Tuning a minibinder against small, acid-soluble spore protein H

The target sequence: MEKQRVREILEAPNLIQVDYAGIPVYIQSVAEDNGTATVFPLDEMDHEQMVEISRLTETVPEKH

The starting minibinder, 89 residues long: GSKSKVSKKEKKRYKKQLKKIMRSIKRLLRKLREAVKNRDEDDREIYRSFRREFRYLSRKYEKDPSDKALKKLVKLGKKIWREIKKLAQ

Structure prediction before any mutation:
């Protein structure tokens, strides 16, 4: 995922889900200098992981 | 027809996400309660304040989940977690 998109997701008024290694997570913060972000799963909000932004993919809501 | 902004599939997804968030906040509140158990009244009041906010938001959004509702609850959970970390220092 690009840094610009990570910033947009972080600033969005809505909660936007992303994927990290097949796990749905949410972006808490971004460290643009390092190209990393802190993410967490909804059911364990204290399970914070620092991950490379390049390893995040955006989850598109499925219709049908 | 209805001009619903949220499909039935999306509403079902929001309910699943809300359930996960509420479980996580309940766990965090329990951790905070234990962390303040042997502390002064000011620290215990912080816990009670978070508990009241959680009850209010849960009741308000339980029947009408949305991205905004989820985001408010996530913010609450992160505030609680930050307080737990602060007390552990």
């Amino acid at each position: 995922m690009e840094k610009q998109r990570v910033r947009e997701i972080l600033e969005a008024p809505n909660l936007i889900q992303v994927d990290y290694a097949g796990i749905p997570v949410y972006i808490q913060s971004v460290a643009e200098d390092n190209g990393t972000a802190t993410v967490f799963p909804l059911d364990e909000m204290d399970h914070e992981q620092m991950v490379e932004i390049s390893r995040l993919t955006e989850t598109v809501p499925e219709k049908h | 027809g209805s001009k619903s902004k949220v499909s039935k599939k999306e509403k079902k997804r929001y309910k699943k996400q809300l359930k996960k968030i509420m479980r996580s906040i309940k766990r965090l509140l329990r951790k905070l309660r234990e962390a303040v158990k042997n502390r002064d009244e000011d620290d215990r009041e912080i816990y009670r304040s978070f508990r009241r906010e959680f009850r209010y938001l849960s009741r308000k959004y339980e029947k009408d989940p949305s991205d905004k509702a989820l985001k408010k609850l996530v913010k609450l959970g992160k505030k609680i977690w930050r307080e737990i970390k602060k007390l552990a220092q």

The target is small, acid-soluble spore protein H from Bacilli. The site combines strand residues P24, Y26, Q28 and F40 with loops, notably A12 to L15 and L42 to D46. The binder's first helix lies along target L42, D43, M45 and D46, while its third runs from target N14 and L15 past F40 to E48. Every structure and outcome here is a computer prediction, and nothing has been measured.

Each step mutates the best design so far and is compared with it. Mutation positions always refer to the binder.

Q: What does K to L at position 20 do? This first-helix lysine rests against target L42 and D43.

A: Predicted binding is improved, and L20 is carried forward. Leucine touches the same residues, while contacts shift elsewhere: binder D67, for example, gains a hydrogen bond to target N14. A fully nonpolar side chain probably suits target L42 better.

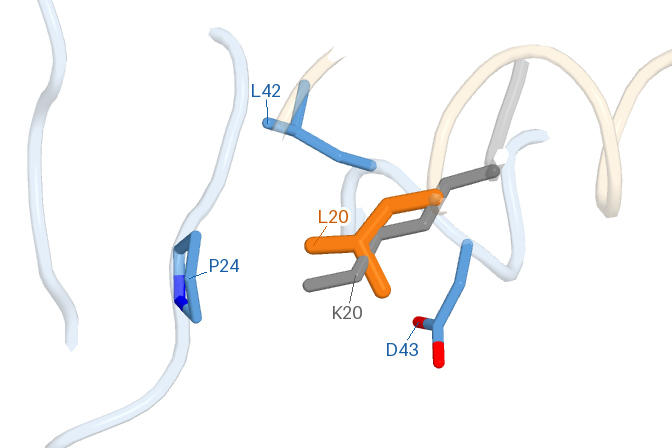
K to L at position 20 beside target P24, L42 and D43, with the old side chain gray, the new one orange and target residues blue. Each close-up shows one of several predicted models, with close polar atoms joined by dashes; the description keeps to bonds found in a majority of the models.

Q: What about R to Q at position 13? The arginine, earlier in that helix, only grazes target Q17, T59 and P61.

A: The variant scores far below the best design so far and is dropped. Glutamine still brushes target Q17 and T59, and binder K68 loses touch with target N14. These small shifts do not explain so large a fall.

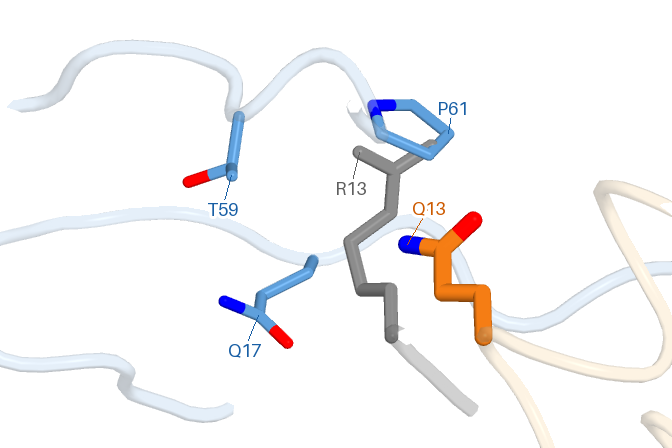
R to Q at position 13, with target Q17, T59 and P61.

Q: In the third helix, K78 hydrogen-bonds to target Q28 and leans on target F40. How does K to M at position 78 fare?

A: Predicted affinity is higher, so M78 stays. Methionine gives up the hydrogen bond but packs against both Y26 and F40 of the target, and binder W81 picks up a hydrogen bond to target E48. A flexible, uncharged chain seems a better partner for the two aromatic rings.

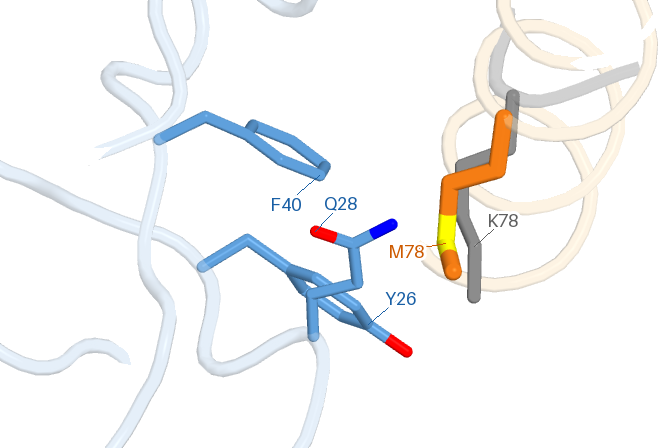
K to M at position 78, with target Y26, Q28 and F40.

Q: Next door, G77 makes only faint contact with target M45. What follows from G to V at position 77?

A: The modelled interface deteriorates sharply, and glycine is kept. Valine does pack on target M45, but binder I21 and L28 both lose their hold on that methionine. The added bulk probably disturbs how M45 sits between the helices.

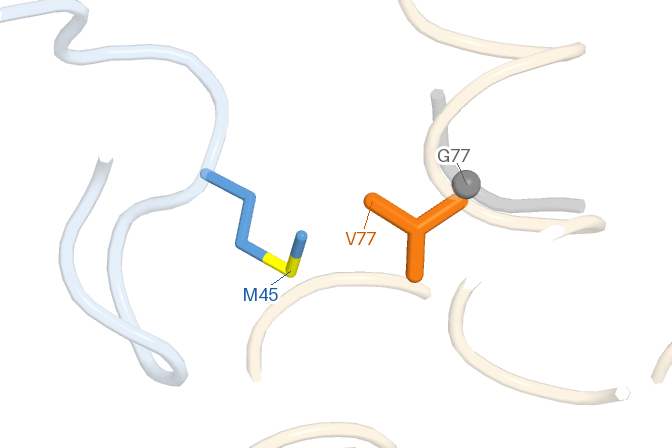
G to V at position 77, with target M45.

Q: What if I to E at position 21 is paired with K to R at position 71? I21 packs on target L42 and M45. K71 hydrogen-bonds to the backbone of target I9, L10 and A12, and lies against the A12 to L15 loop and Y26.

A: The pair scores far below the best design so far and is discarded. No reliable binding arrangement emerges. Putting a charge against two hydrophobic residues is a plausible cause, but the arginine could also be responsible.

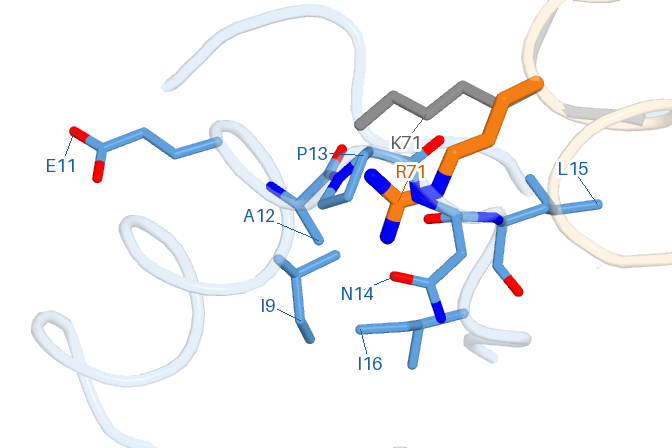
K to R at position 71, with the variant laid onto the earlier design's pose beside target I9 and E11 to I16.

Q: How about Q to L at position 17 with W to V at position 81? Binder Q17 hydrogen-bonds to the target's own Q17 and touches target L42. W81 lies on target D46 and hydrogen-bonds to target E48.

A: The modelled interface improves, and both mutations are carried forward. L17 packs on target Q17 and P24, binder L20 now reaches P24 too, and V81 sits against target M45 and D46. Nonpolar packing appears to outweigh the lost hydrogen bonds, though neither mutation can be credited alone.

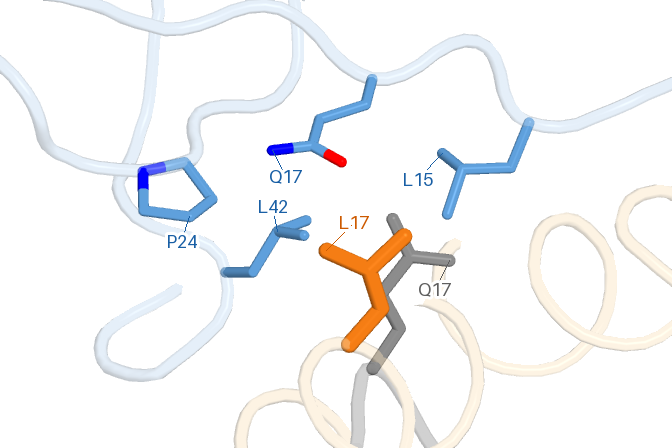
Q to L at position 17, with target L15, Q17, P24 and L42.

Q: Late in the third helix, K85 forms a salt bridge with target E48. What does K to E at position 85 do?

A: Predicted binding is essentially unchanged, and lysine remains. The glutamate finds no lasting partner. Salt bridges at an interface's edge compete with water, which may be why this one counts for little.

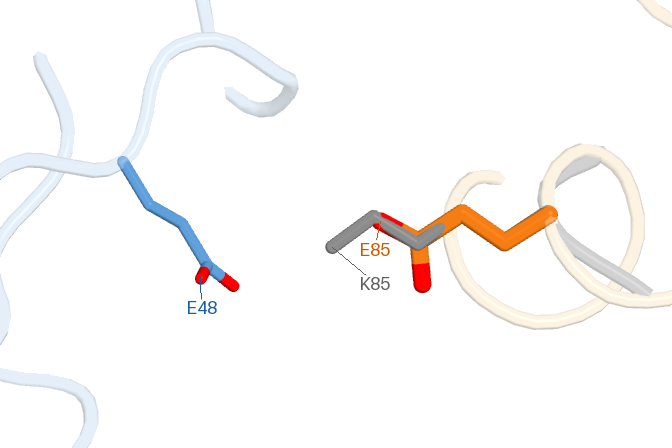
K to E at position 85, with target E48.

Q: R13 now packs on target Q17 and hydrogen-bonds to it. How does R to Q at position 13 fare in this setting?

A: It scores about level with the best design so far and is not adopted. Glutamine makes both kinds of contact with target Q17. The same mutation was very costly earlier, so its effect seems to depend on the surrounding design.

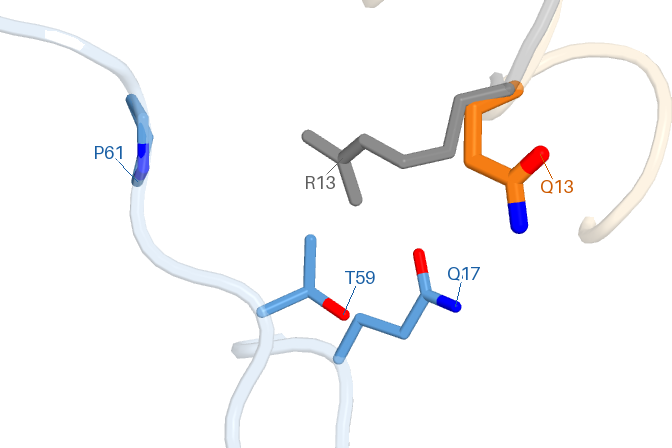
R to Q at position 13, with target Q17, T59 and P61.

Q: What about G to Q at position 77, where glycine still just skims target M45?

A: Predicted affinity is much lower, so glycine stays. The model cannot settle on a convincing complex. With both a branched nonpolar residue and a flexible polar one faring badly, lack of room is the likely problem.

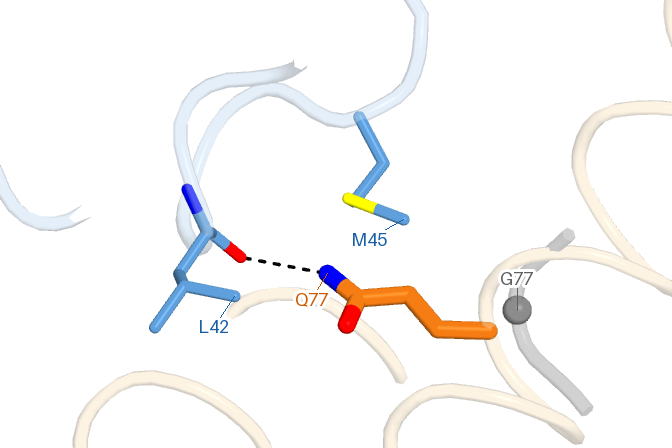
G to Q at position 77, with target L42 and M45.

Q: R27, in the first helix, makes a salt bridge with target D46. What comes of R to M at position 27?

A: Predicted affinity holds about steady, and the mutation is set aside. Methionine has no consistent target contact. Binder K31 also pairs with target D46, which may make the arginine dispensable.

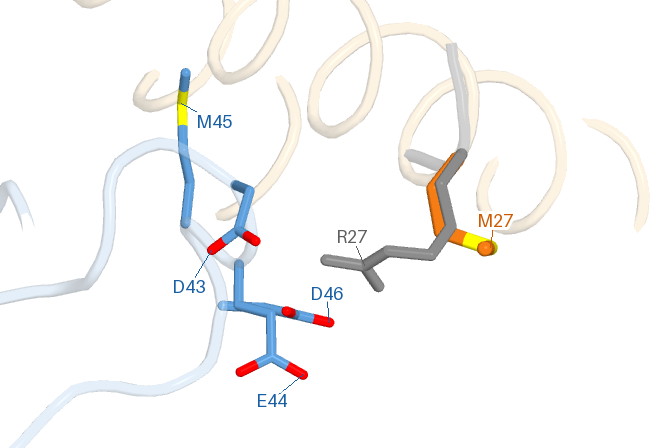
R to M at position 27, with target D43, E44, M45 and D46.

Q: Early in the first helix, E10 rests on target P61. What does E to M at position 10 bring?

A: The modelled interface neither improves nor deteriorates appreciably, so E10 remains. Methionine rests on the same proline, and binder K68 gains contact with target N14. This outlying spot seems indifferent to losing the charge.

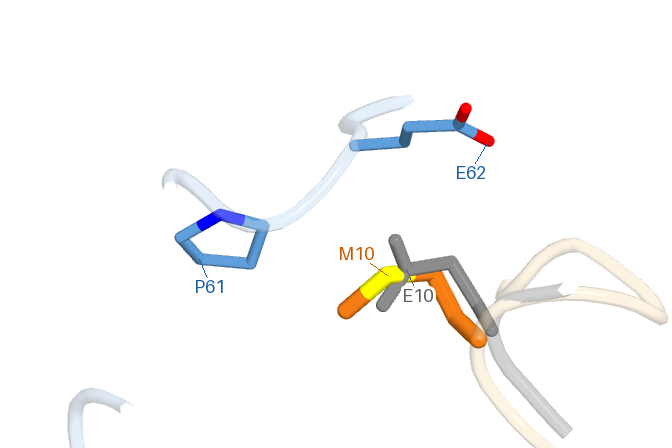
E to M at position 10, with target P61 and E62.

Q: What happens with K to T at position 71? The lysine hydrogen-bonds to the backbone of target A12 and packs on target N14, L15 and Y26.

A: Predicted binding is about the same, and K71 is retained. Threonine touches target N14 and hydrogen-bonds to the backbone of target L15, while binder D67 loses its hydrogen bonds to both. One way of gripping the loop apparently substitutes for another.

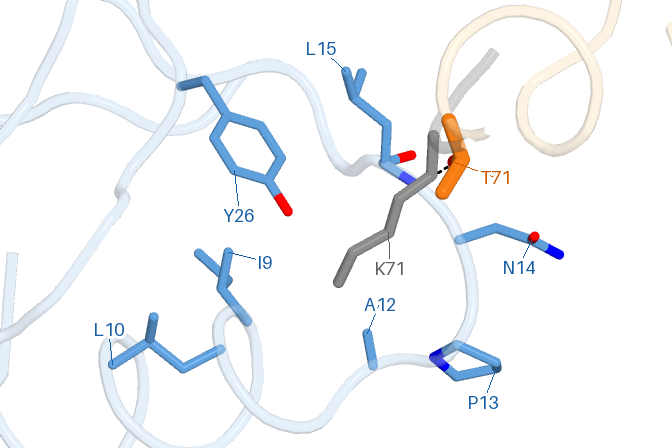
K to T at position 71, with target I9, L10, A12 to L15 and Y26.

Q: L20 lies against target P24, L42 and D43. How does L to I at position 20 compare?

A: The two score about alike, and leucine stays. Isoleucine packs only on target L42, while binder L28 regains target M45. Nonpolar contact with L42 may be what counts most here.

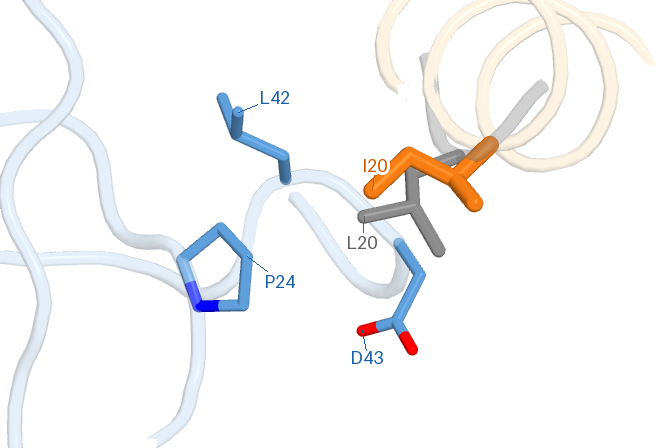
L to I at position 20, with target P24, L42 and D43.

Q: And E to L at position 10, where the glutamate sits on target P61?

A: There is no real change in predicted affinity, and the mutation is not kept. As with methionine, the contact with target P61 persists and binder K68 meets target N14. The spot may be too exposed to reward a hydrophobic residue.

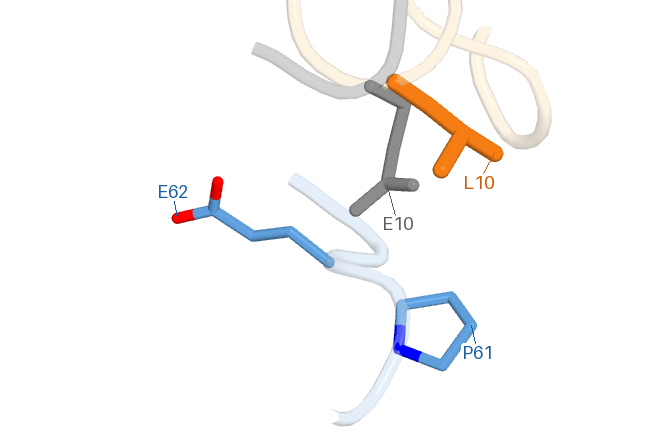
E to L at position 10, with target P61 and E62.

Q: What if K to A at position 9 accompanies R to Q at position 13? K9 forms a salt bridge with target E62, and R13 packs on and hydrogen-bonds to target Q17.

A: Predicted binding is effectively unchanged, and neither mutation is adopted. Alanine hardly reaches target E62, while glutamine keeps the hydrogen bond and touches target P61. This peripheral salt bridge also looks expendable.

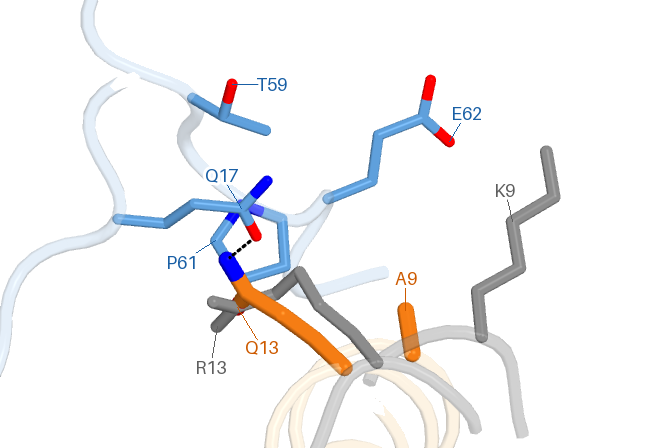
K to A at position 9 and R to Q at position 13, with target Q17, T59, P61 and E62.

Q: How about E to F at position 10 with K to F at position 68? E10 lies on target P61, and K68, in the third helix, brushes target P13, N14 and L15.

A: The double mutant scores close to the best design so far and is left behind. F68 packs on target P13, F10 finds no stable partner, and binder R13 loses its hydrogen bond to target Q17. The effects may be small or may cancel.

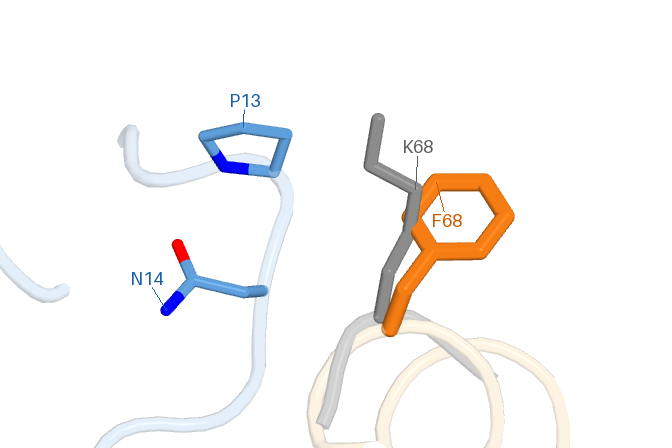
K to F at position 68, with target P13 and N14.

Q: L70, in the third helix, packs on target L15. What does L to I at position 70 do?

A: Predicted binding is greatly reduced, so leucine is kept. Isoleucine still touches target L15, but the hydrogen bonds to that loop rearrange: binder D67 loses its bond to target N14 and its backbone pairing with L15, as new bonds form from D67 and K71. Binder I21 also loses target M45. Branching nearer the backbone may shift how the helix sits, since the D67 bonds were lost without penalty when position 71 was threonine.

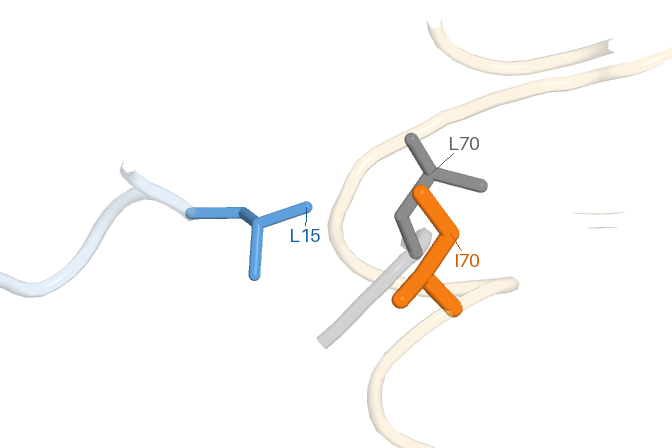
L to I at position 70, with target L15.

Q: What about S to G at position 2 with K to R at position 3? Both sit in the binder's opening loop, without regular target contact.

A: Predicted affinity stays about where it was, and the pair is not kept. The new residues also stay clear of the target, which probably explains the result.

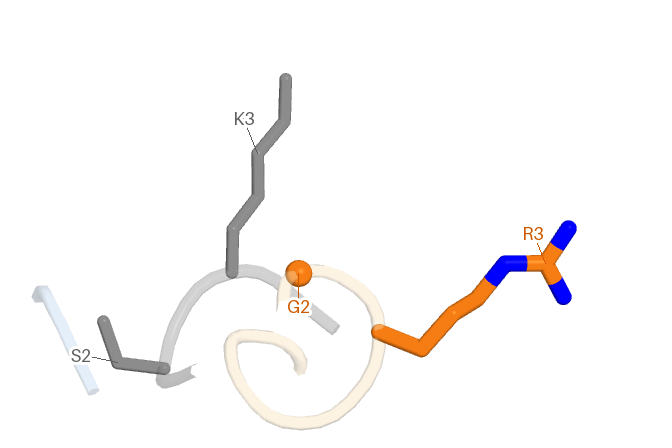
S to G at position 2 and K to R at position 3, with the old binder laid onto the new pose and no target residue near enough to draw.

The best design overall carries Q to L at position 17, K to L at position 20, K to M at position 78 and W to V at position 81. It scores far above the starting design, and its interface is predicted with confidence.

Its sequence: GSKSKVSKKEKKRYKKLLKLIMRSIKRLLRKLREAVKNRDEDDREIYRSFRREFRYLSRKYEKDPSDKALKKLVKLGMKIVREIKKLAQ

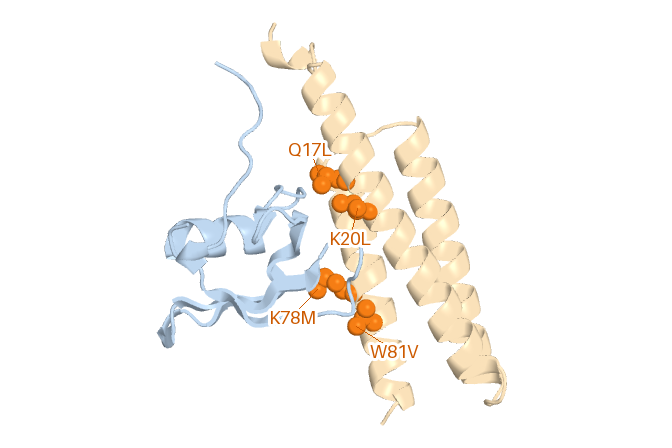
The whole final complex, with the target pale blue, the binder pale orange and side chains that differ from the start as orange spheres.

The predictions favor nonpolar side chains across the middle of this site. Binder L17, L20 and I21 together cover target P24, L42 and M45, with isoleucine also acceptable at position 20. Binder V74 and M78 meet target Y26 and F40, and V81 rests against target M45 and D46. The evidence is clearest at positions 20 and 78, since 17 and 81 changed only together.

Shape matters too. The models prefer glycine at position 77, beside target M45, and leucine at position 70, against target L15. At position 71, either lysine or threonine can hydrogen-bond to the target's loop backbone. Arginine is the safer choice at position 13, where glutamine was tolerated only in the later design.

The rim is more forgiving: the salt bridges from binder positions 9, 27 and 85 each appear dispensable, and hydrophobic residues at position 10 bring no predicted gain. The changes to avoid are added bulk at position 77, isoleucine at 70, and glutamate at 21 combined with arginine at 71.